The target is a bacterial thioredoxin domain-containing protein.

Target sequence: MRTPTALSLLLLGLSPLTWACKSEPPPAYVRLQGTAPTVADAPPSRALLIVFWASWCPPCRQETPQLVALAQAPPEDLQVVVFSHDETPQAVESFFKGPPPAPLHLRLDVDKRAGDAFGVDQLPVSVLLVDGRQVARFSGPREWDAGAMRRLLERLIREPPPSAPRPLD

Starting minibinder sequence: QKLNEYYDFDSKKLAKIFLKAIKKYKNDSDEEIEKKAAKELKKNGYEPIDKEILLDAIRALKKGRPSPFPNIDKKEAEELLKEE

The predicted pose of the binder on its target:
């Protein structure tokens, strides 16, 4: 696998906790439900493509133009949501040379709470939810706007794999 | 993979199934290659995928482009076949 691993352990090397408590907005949400996490305040749609991403991540940058194209004209019932592991909004805005495109519904995952809930240990990772259930995972960049990729997403949304047995609570 | 709770599209096993079918049935039509690959996917616990999606993946791999399913390129595909 040829994904960069530059993300690991960034949280380790910083001791800013000795200076002052910062008032940071909490992560927008993560709600765990059964064995599959959900995104509690995602846009209302039957399917969500959740993309874990960062502006400093070369393979993330590689897929961004096609991800934007997909998000601007998505398959029926699909919304894209991007969780950025950048530390500041300014890093994201520097990459896009302005605000991120609205259809990405981009938000910072500052303490990586959403990433942790989805078991993300490298970037990019994309997770497709359909009817609140994880049905697909993509590690590494994809040609999101390619016809084959769009057809795959449409098929998974239309005919998701069978539900697993419901786990114990 | 058992009963798949979700598809993991970073699977080298999935990529090997496509590559083996392409190599073994090189002189057959893309449609026949797709039929053989779909049968082998099912045997290995992958739910059936749409025929056109499989055809596009087979054509991409034959041309050395990254497959929409496995995140591999031509160099990775060649290395995967050598591991047989």

All structures and outcomes here are computed, not measured, with each predicted complex scored at its interface.

Problem: How does the binder mutant Glu47→Asp/Asp50→Ser compare with the starting design?

Solution: The two are about level in silico, so the starting design stays. Both positions lie in a binder loop, and neither residue at 47 steadily touches the target. Asp50 packs against target Arg155 and forms a salt bridge with it, whereas Ser50 only grazes it. That bridge appears dispensable here.

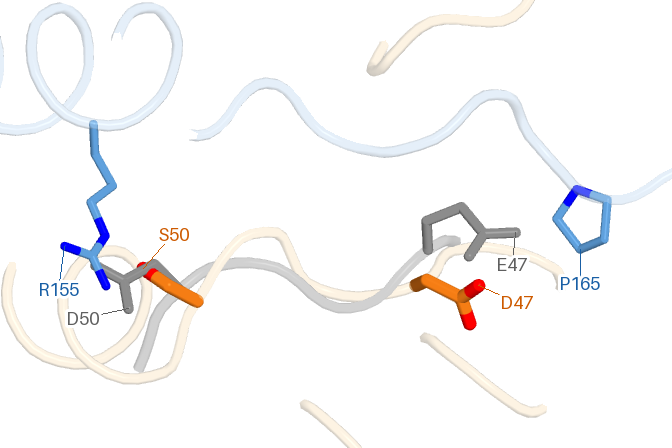
Glu47→Asp/Asp50→Ser near target Arg155 and Pro165, with the old binder overlaid on the new pose, old side chains in gray, new ones in orange and target residues in blue. Only one of the repeated predictions is pictured each time, with dashes for its possible hydrogen bonds; only those that persist from model to model count as bonds in the text.

Problem: What does Phe69→Leu/Pro70→Phe do to the starting design?

Solution: Predicted affinity is higher, and this mutant becomes the best design so far. In this binder loop, Leu69 packs against target Leu152 as Phe69 did. Phe70 brushes target Arg142, where proline had no steady contact, while binder Asn71 loses its packing there. These small shifts do not explain the gain, and neither change can be credited alone.

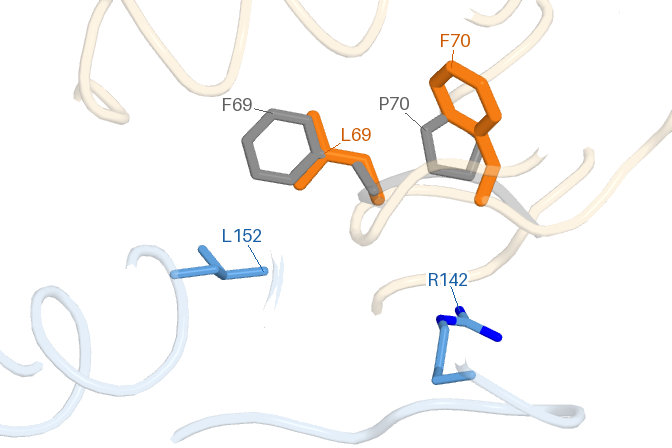
Phe69→Leu/Pro70→Phe with target Arg142 and Leu152.

Problem: How does the best design so far respond to Ile53→Thr, in its third helix?

Solution: The mutant outperforms it in silico and is carried forward. Ile53 packs against Arg151 and Leu152 on a target helix, while Thr53 has no steady contact in this model. The contacts leave the gain unexplained, though a smaller, polar side chain may sit more comfortably beside the charged arginine.

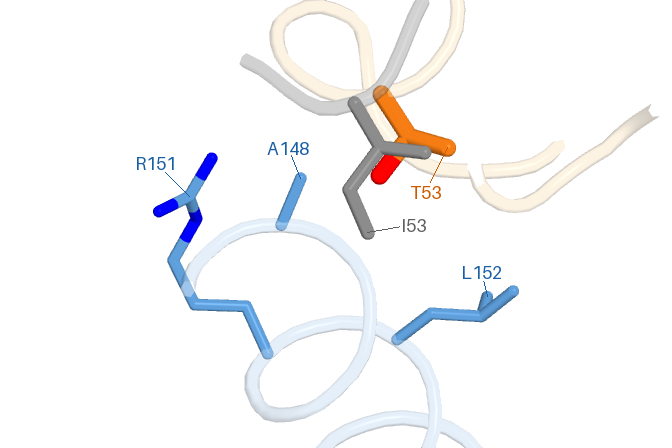
Ile53→Thr with target Ala148, Arg151 and Leu152.

Problem: What happens when Pro48→Ile/Asp56→Glu is added?

Solution: Computed binding goes up, and both changes are kept. Binder Pro48, in a loop, only skims target Arg155. Ile48 packs against Arg155 and Leu156, and its backbone hydrogen-bonds to Arg155. On the binder's third helix, Asp56 has no steady contact at this stage, but the longer Glu56 forms a salt bridge with target Arg151. Either change could account for the gain.

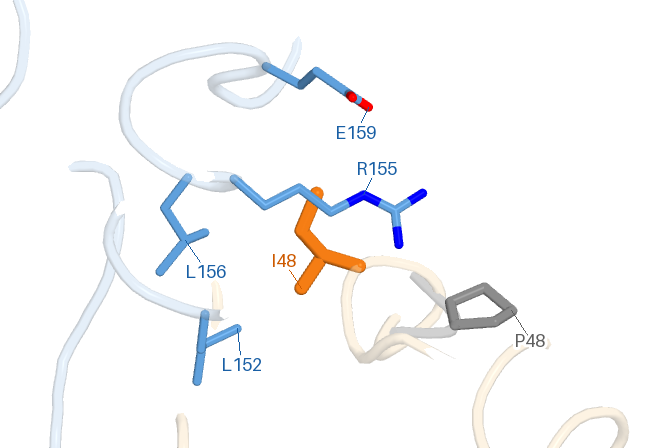
Pro48→Ile near target Leu152, Arg155, Leu156 and Glu159, with the old binder overlaid on the new pose.

Problem: How does Phe9→Leu/Pro68→Ala fare against the best design so far?

Solution: It is strongly disfavored by the calculation and is dropped. Phe9, on the binder's first strand, packs against target Ala136, Phe138 and Leu152. Leu9 keeps the backbone hydrogen bonds to target Arg137 and Arg142 but packs only against Phe138. In a binder loop, Ala68 trades proline's packing on target Glu143 and Ala146 for glancing contacts. Both changes loosen the packing, so either may contribute.

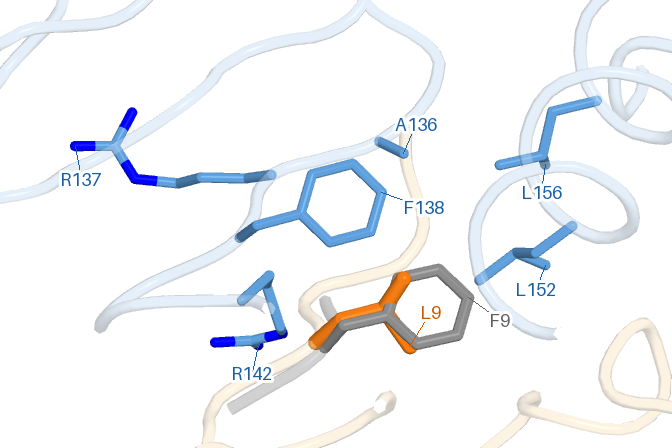
Phe9→Leu with target Ala136, Phe138, Leu152 and their neighbors.

Problem: What is the effect of Phe9→Leu/Leu61→Met?

Solution: Predicted affinity is lower, and neither change is kept. Leu9 again loses contact with target Ala136 and Leu152. Position 61, in the binder's third helix, has no steady target contact with either side chain. New backbone hydrogen bonds, from binder Ser11 to target Ser139 and from binder Pro68 to target Glu143, may soften the loss.

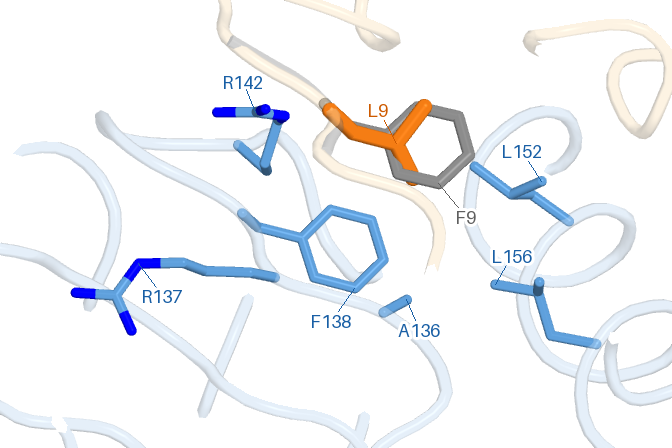
Phe9→Leu among target Ala136, Arg137, Phe138 and Leu152.

Problem: What does Phe9→Leu do by itself?

Solution: Computed binding goes down sharply, so Phe9 stays. The backbone hydrogen bonds survive, as does contact with target Phe138, but packing on Ala136 and Leu152 disappears. Leucine is also hydrophobic, so the likely issue is size and shape: the broad aromatic ring spans the gap between the target's strand and helix more fully.

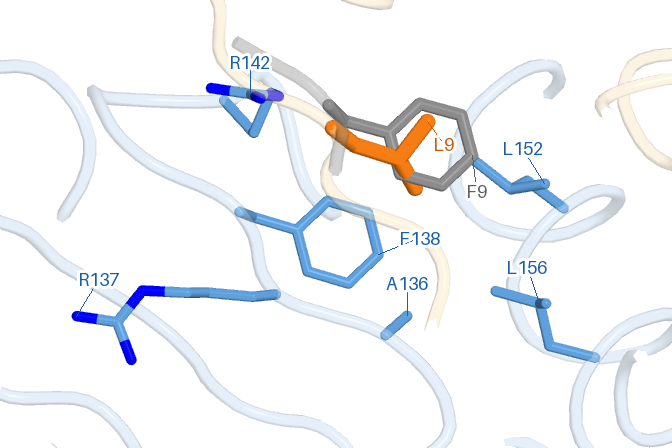
Phe9→Leu beside target Ala136, Phe138, Arg142 and Leu152.

Problem: How does the binder take Leu69→Gln/Asn71→Tyr?

Solution: This mutant is far inferior by the score and is set aside. In the best design so far, the Leu69 backbone hydrogen-bonds to target Arg142, and Asn71 lightly touches target Gln62, Pro141 and Glu143. The mutant cannot be placed reliably on the target, so its contacts are unknown. A polar residue at 69 or a bulky one at 71 might disturb this loop.

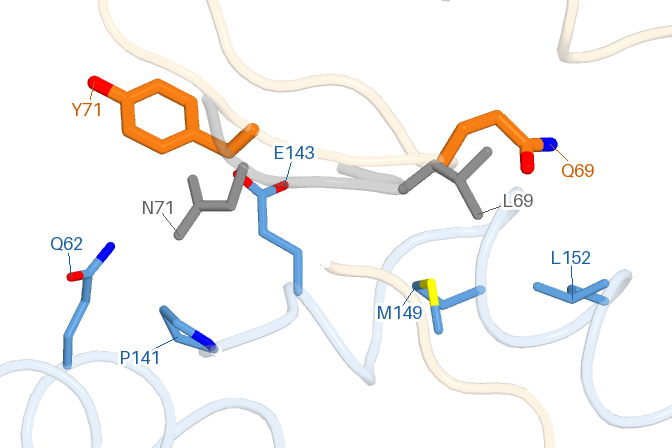
Leu69→Gln/Asn71→Tyr overlaid on the earlier design's pose, near target Gln62, Pro141, Glu143, Met149 and Leu152.

Problem: In the same binder loop, what follows from Phe70→Trp?

Solution: The mutant underperforms in silico, and Phe70 remains. Either ring merely brushes target Arg142. Elsewhere, binder Ile48 loses target Leu156, binder Pro68 exchanges packing on target Glu143 for Ala148, and binder Asn71 gains target Pro141. The larger ring may shift the fit without adding a useful contact of its own.

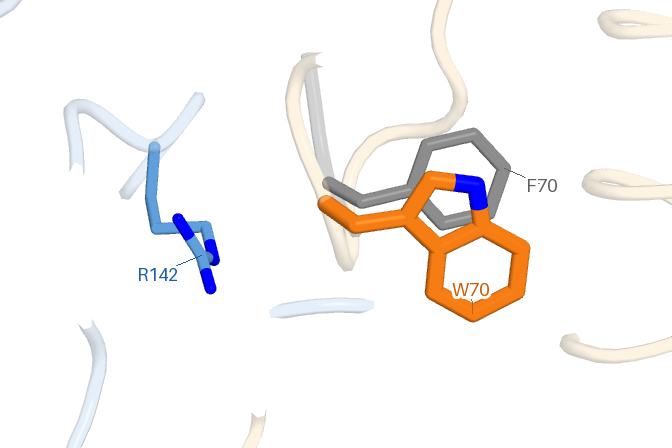
Phe70→Trp next to target Arg142.

Problem: How does Glu5→Gln/Pro68→Phe compare with the best design so far?

Solution: The calculation disfavors it, so it is not adopted. Near the binder's N-terminus, Glu5 grazes target Pro161, while Gln5 packs against Ser163 and Ala164. Phe68 swaps proline's packing on target Glu143 and Ala146 for Ala148 and Met149, and its backbone hydrogen-bonds to Arg142. However, binder Ser11 and Thr53 lose the hydrogen bonds they have by now formed with target Arg142 and Arg151, respectively. Those losses may outweigh the new packing.

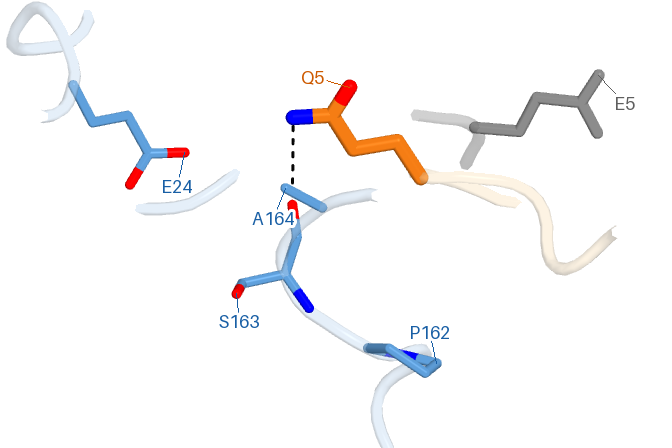
Glu5→Gln with target Glu24, Pro162, Ser163 and Ala164.

Problem: What comes of Tyr6→Ile/Lys74→Leu?

Solution: The mutant is superior by the score and becomes the best design so far. Ile6, just before the binder's first strand, keeps tyrosine's packing on target Gln134, Val135 and Ala136 but not Arg137. Position 74, in the fourth helix, has no steady target contact before or after. Binder Glu56 and Pro68 now pack against target Ala148, and Glu56 hydrogen-bonds to its backbone, although Pro68 leaves Ala146 and binder Asp50 loses a salt bridge to Arg151. Closer seating on Ala148 may explain the gain, but which change causes it is unclear.

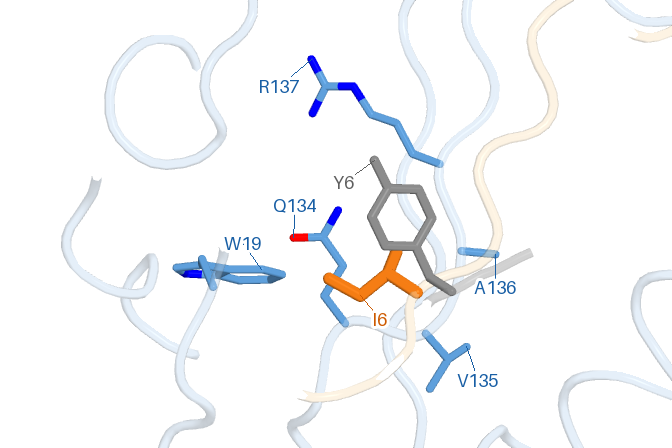
Tyr6→Ile with target Trp19, Gln134, Val135, Ala136 and Arg137.

Problem: How does Phe9→Leu behave in this updated binder?

Solution: Predicted affinity is much lower, and the change is rejected. Here Phe9 packs against target Ala136, Phe138, Leu152 and Leu156, of which Leu9 retains only Phe138. Binder Ile48 picks up Leu152, apparently without making up for the missing ring.

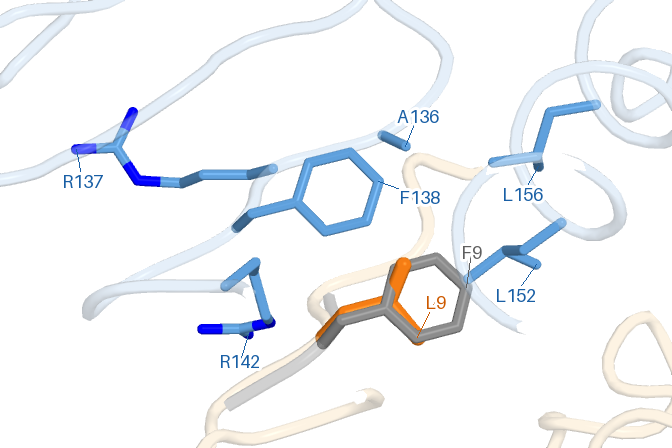
Phe9→Leu with target Ala136, Phe138, Leu152 and Leu156.

Problem: What does Pro68→Ala do alone?

Solution: Computed binding goes down, so Pro68 stays. Ala68 still packs against target Glu143 but loses Ala148. Binder Glu56 also loses its packing and hydrogen bond at Ala148, and binder Ser11 its bond to the target Ser139 backbone. Binder Ile48 and Asp50 gain contacts with target Leu152 and Arg151, respectively. Proline's rigid ring probably holds the loop in a shape that helps its neighbors fit.

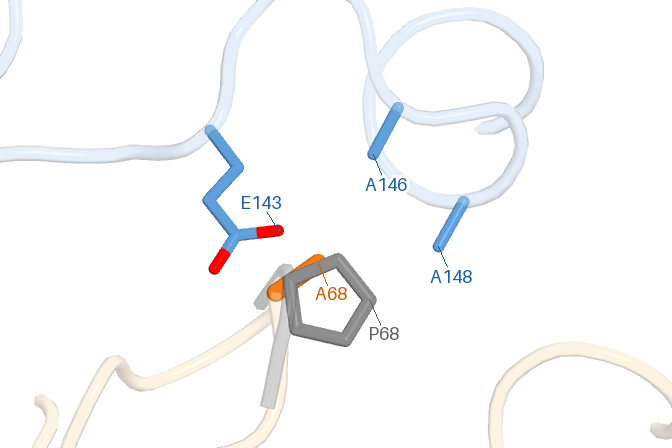
Pro68→Ala with target Glu143, Ala146 and Ala148.

Problem: How does Glu56→Gln affect the best design so far?

Solution: It underperforms by a wide margin in silico, and Glu56 is retained. Gln56 preserves the packing and hydrogen bond at target Ala148, but loses Gly147 and replaces the Arg151 salt bridge with a neutral hydrogen bond. Because the side chains are nearly the same size, the negative charge is probably what matters.

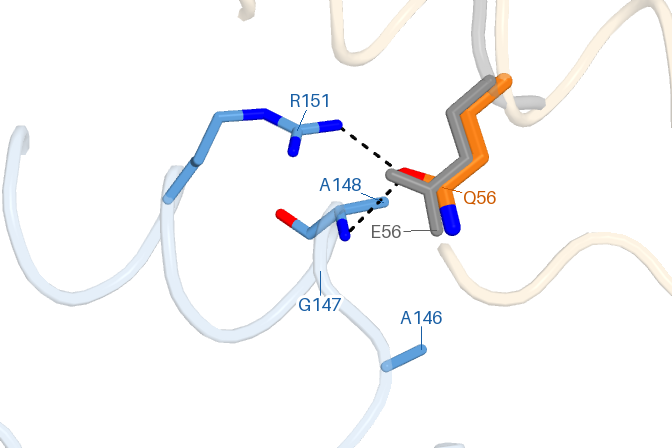
Glu56→Gln with target Ala146, Gly147, Ala148 and Arg151.

Problem: What is the result of Ile49→Leu/Glu56→Tyr?

Solution: The calculation heavily disfavors this mutant, and it is discarded. In a binder loop, Leu49 packs against target Leu152, which Ile49 only grazes. Tyr56, however, keeps none of glutamate's steady contacts. Binder Ser11 also loses its hydrogen bonds to target Ser139 and Arg142, and binder Thr53 its bond to Arg151. Given the glutamine result, losing the acid is the likelier cause.

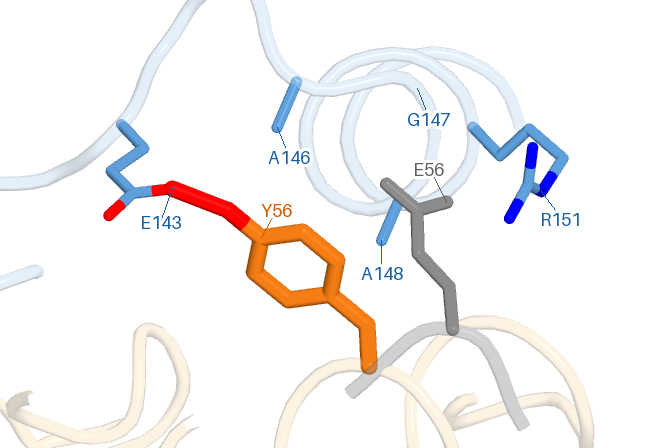
Glu56→Tyr with target Glu143, Ala146, Gly147, Ala148 and Arg151.

Problem: How does Phe9→Leu/Pro68→Ala fare in the binder carrying Ile6 and Leu74?

Solution: It is far inferior by the score, leaving the best design so far unchanged. Leu9 reaches target Phe138 and Leu152 but misses Ala136 and Leu156. Ala68 packs against target Met149 instead of Glu143 and Ala148, and binder Ser11 and Glu56 lose hydrogen bonds. The outcome agrees with the predicted cost of each change alone.

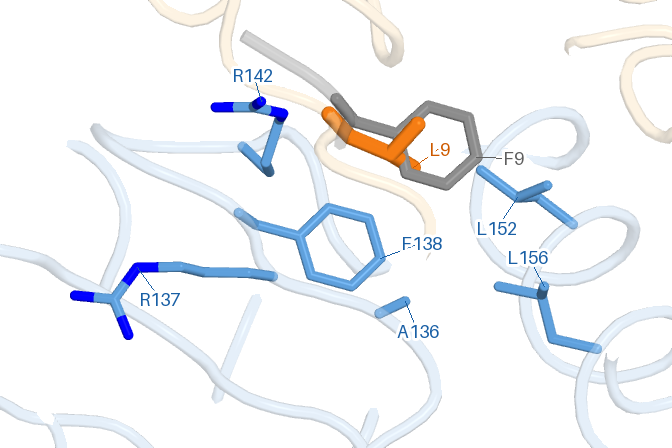
Phe9→Leu surrounded by target Ala136, Arg137, Phe138, Arg142, Leu152 and Leu156.

The best design overall carries Tyr6→Ile/Pro48→Ile/Ile53→Thr/Asp56→Glu/Phe69→Leu/Pro70→Phe/Lys74→Leu. It far outperforms the starting design in silico, and its interface is predicted with confidence.

Final sequence: QKLNEIYDFDSKKLAKIFLKAIKKYKNDSDEEIEKKAAKELKKNGYEIIDKETLLEAIRALKKGRPSPLFNIDLKEAEELLKEE

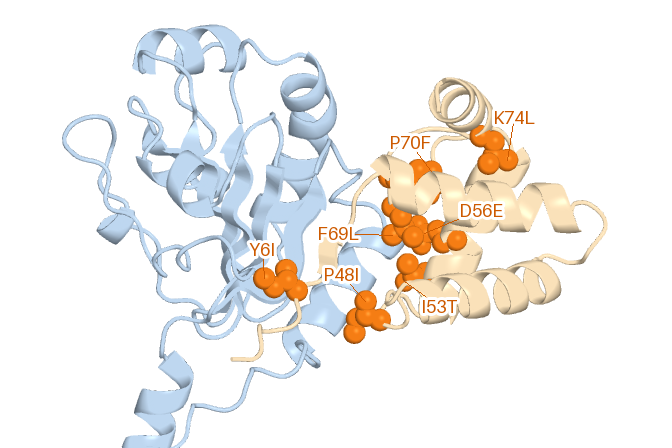
The final complex, with the target in pale blue, the binder in pale orange and side chains that differ from the start as orange spheres.

For this target, the predictions favor a binder strand whose Tyr7 and Phe9 pair through their backbones with target Val135 and Arg137. Position 9 calls for phenylalanine's ring to cover target Ala136, Phe138, Leu152 and Leu156. Binder Ile6 and Ile48 extend the hydrophobic packing, though each arrived with another change.

Along the target helix, the predictions favor a long acidic side chain at binder position 56 to pair with Arg151, and small, polar threonine over isoleucine at 53. In the final model, binder Thr53 hydrogen-bonds to that arginine and binder Glu52 adds a salt bridge. Against target Glu143 and Ala148, the preferred residue is proline at binder position 68.

The calculations argue against leucine at binder position 9, a neutral residue at 56, alanine at 68, tryptophan at 70, and Gln69 combined with Tyr71.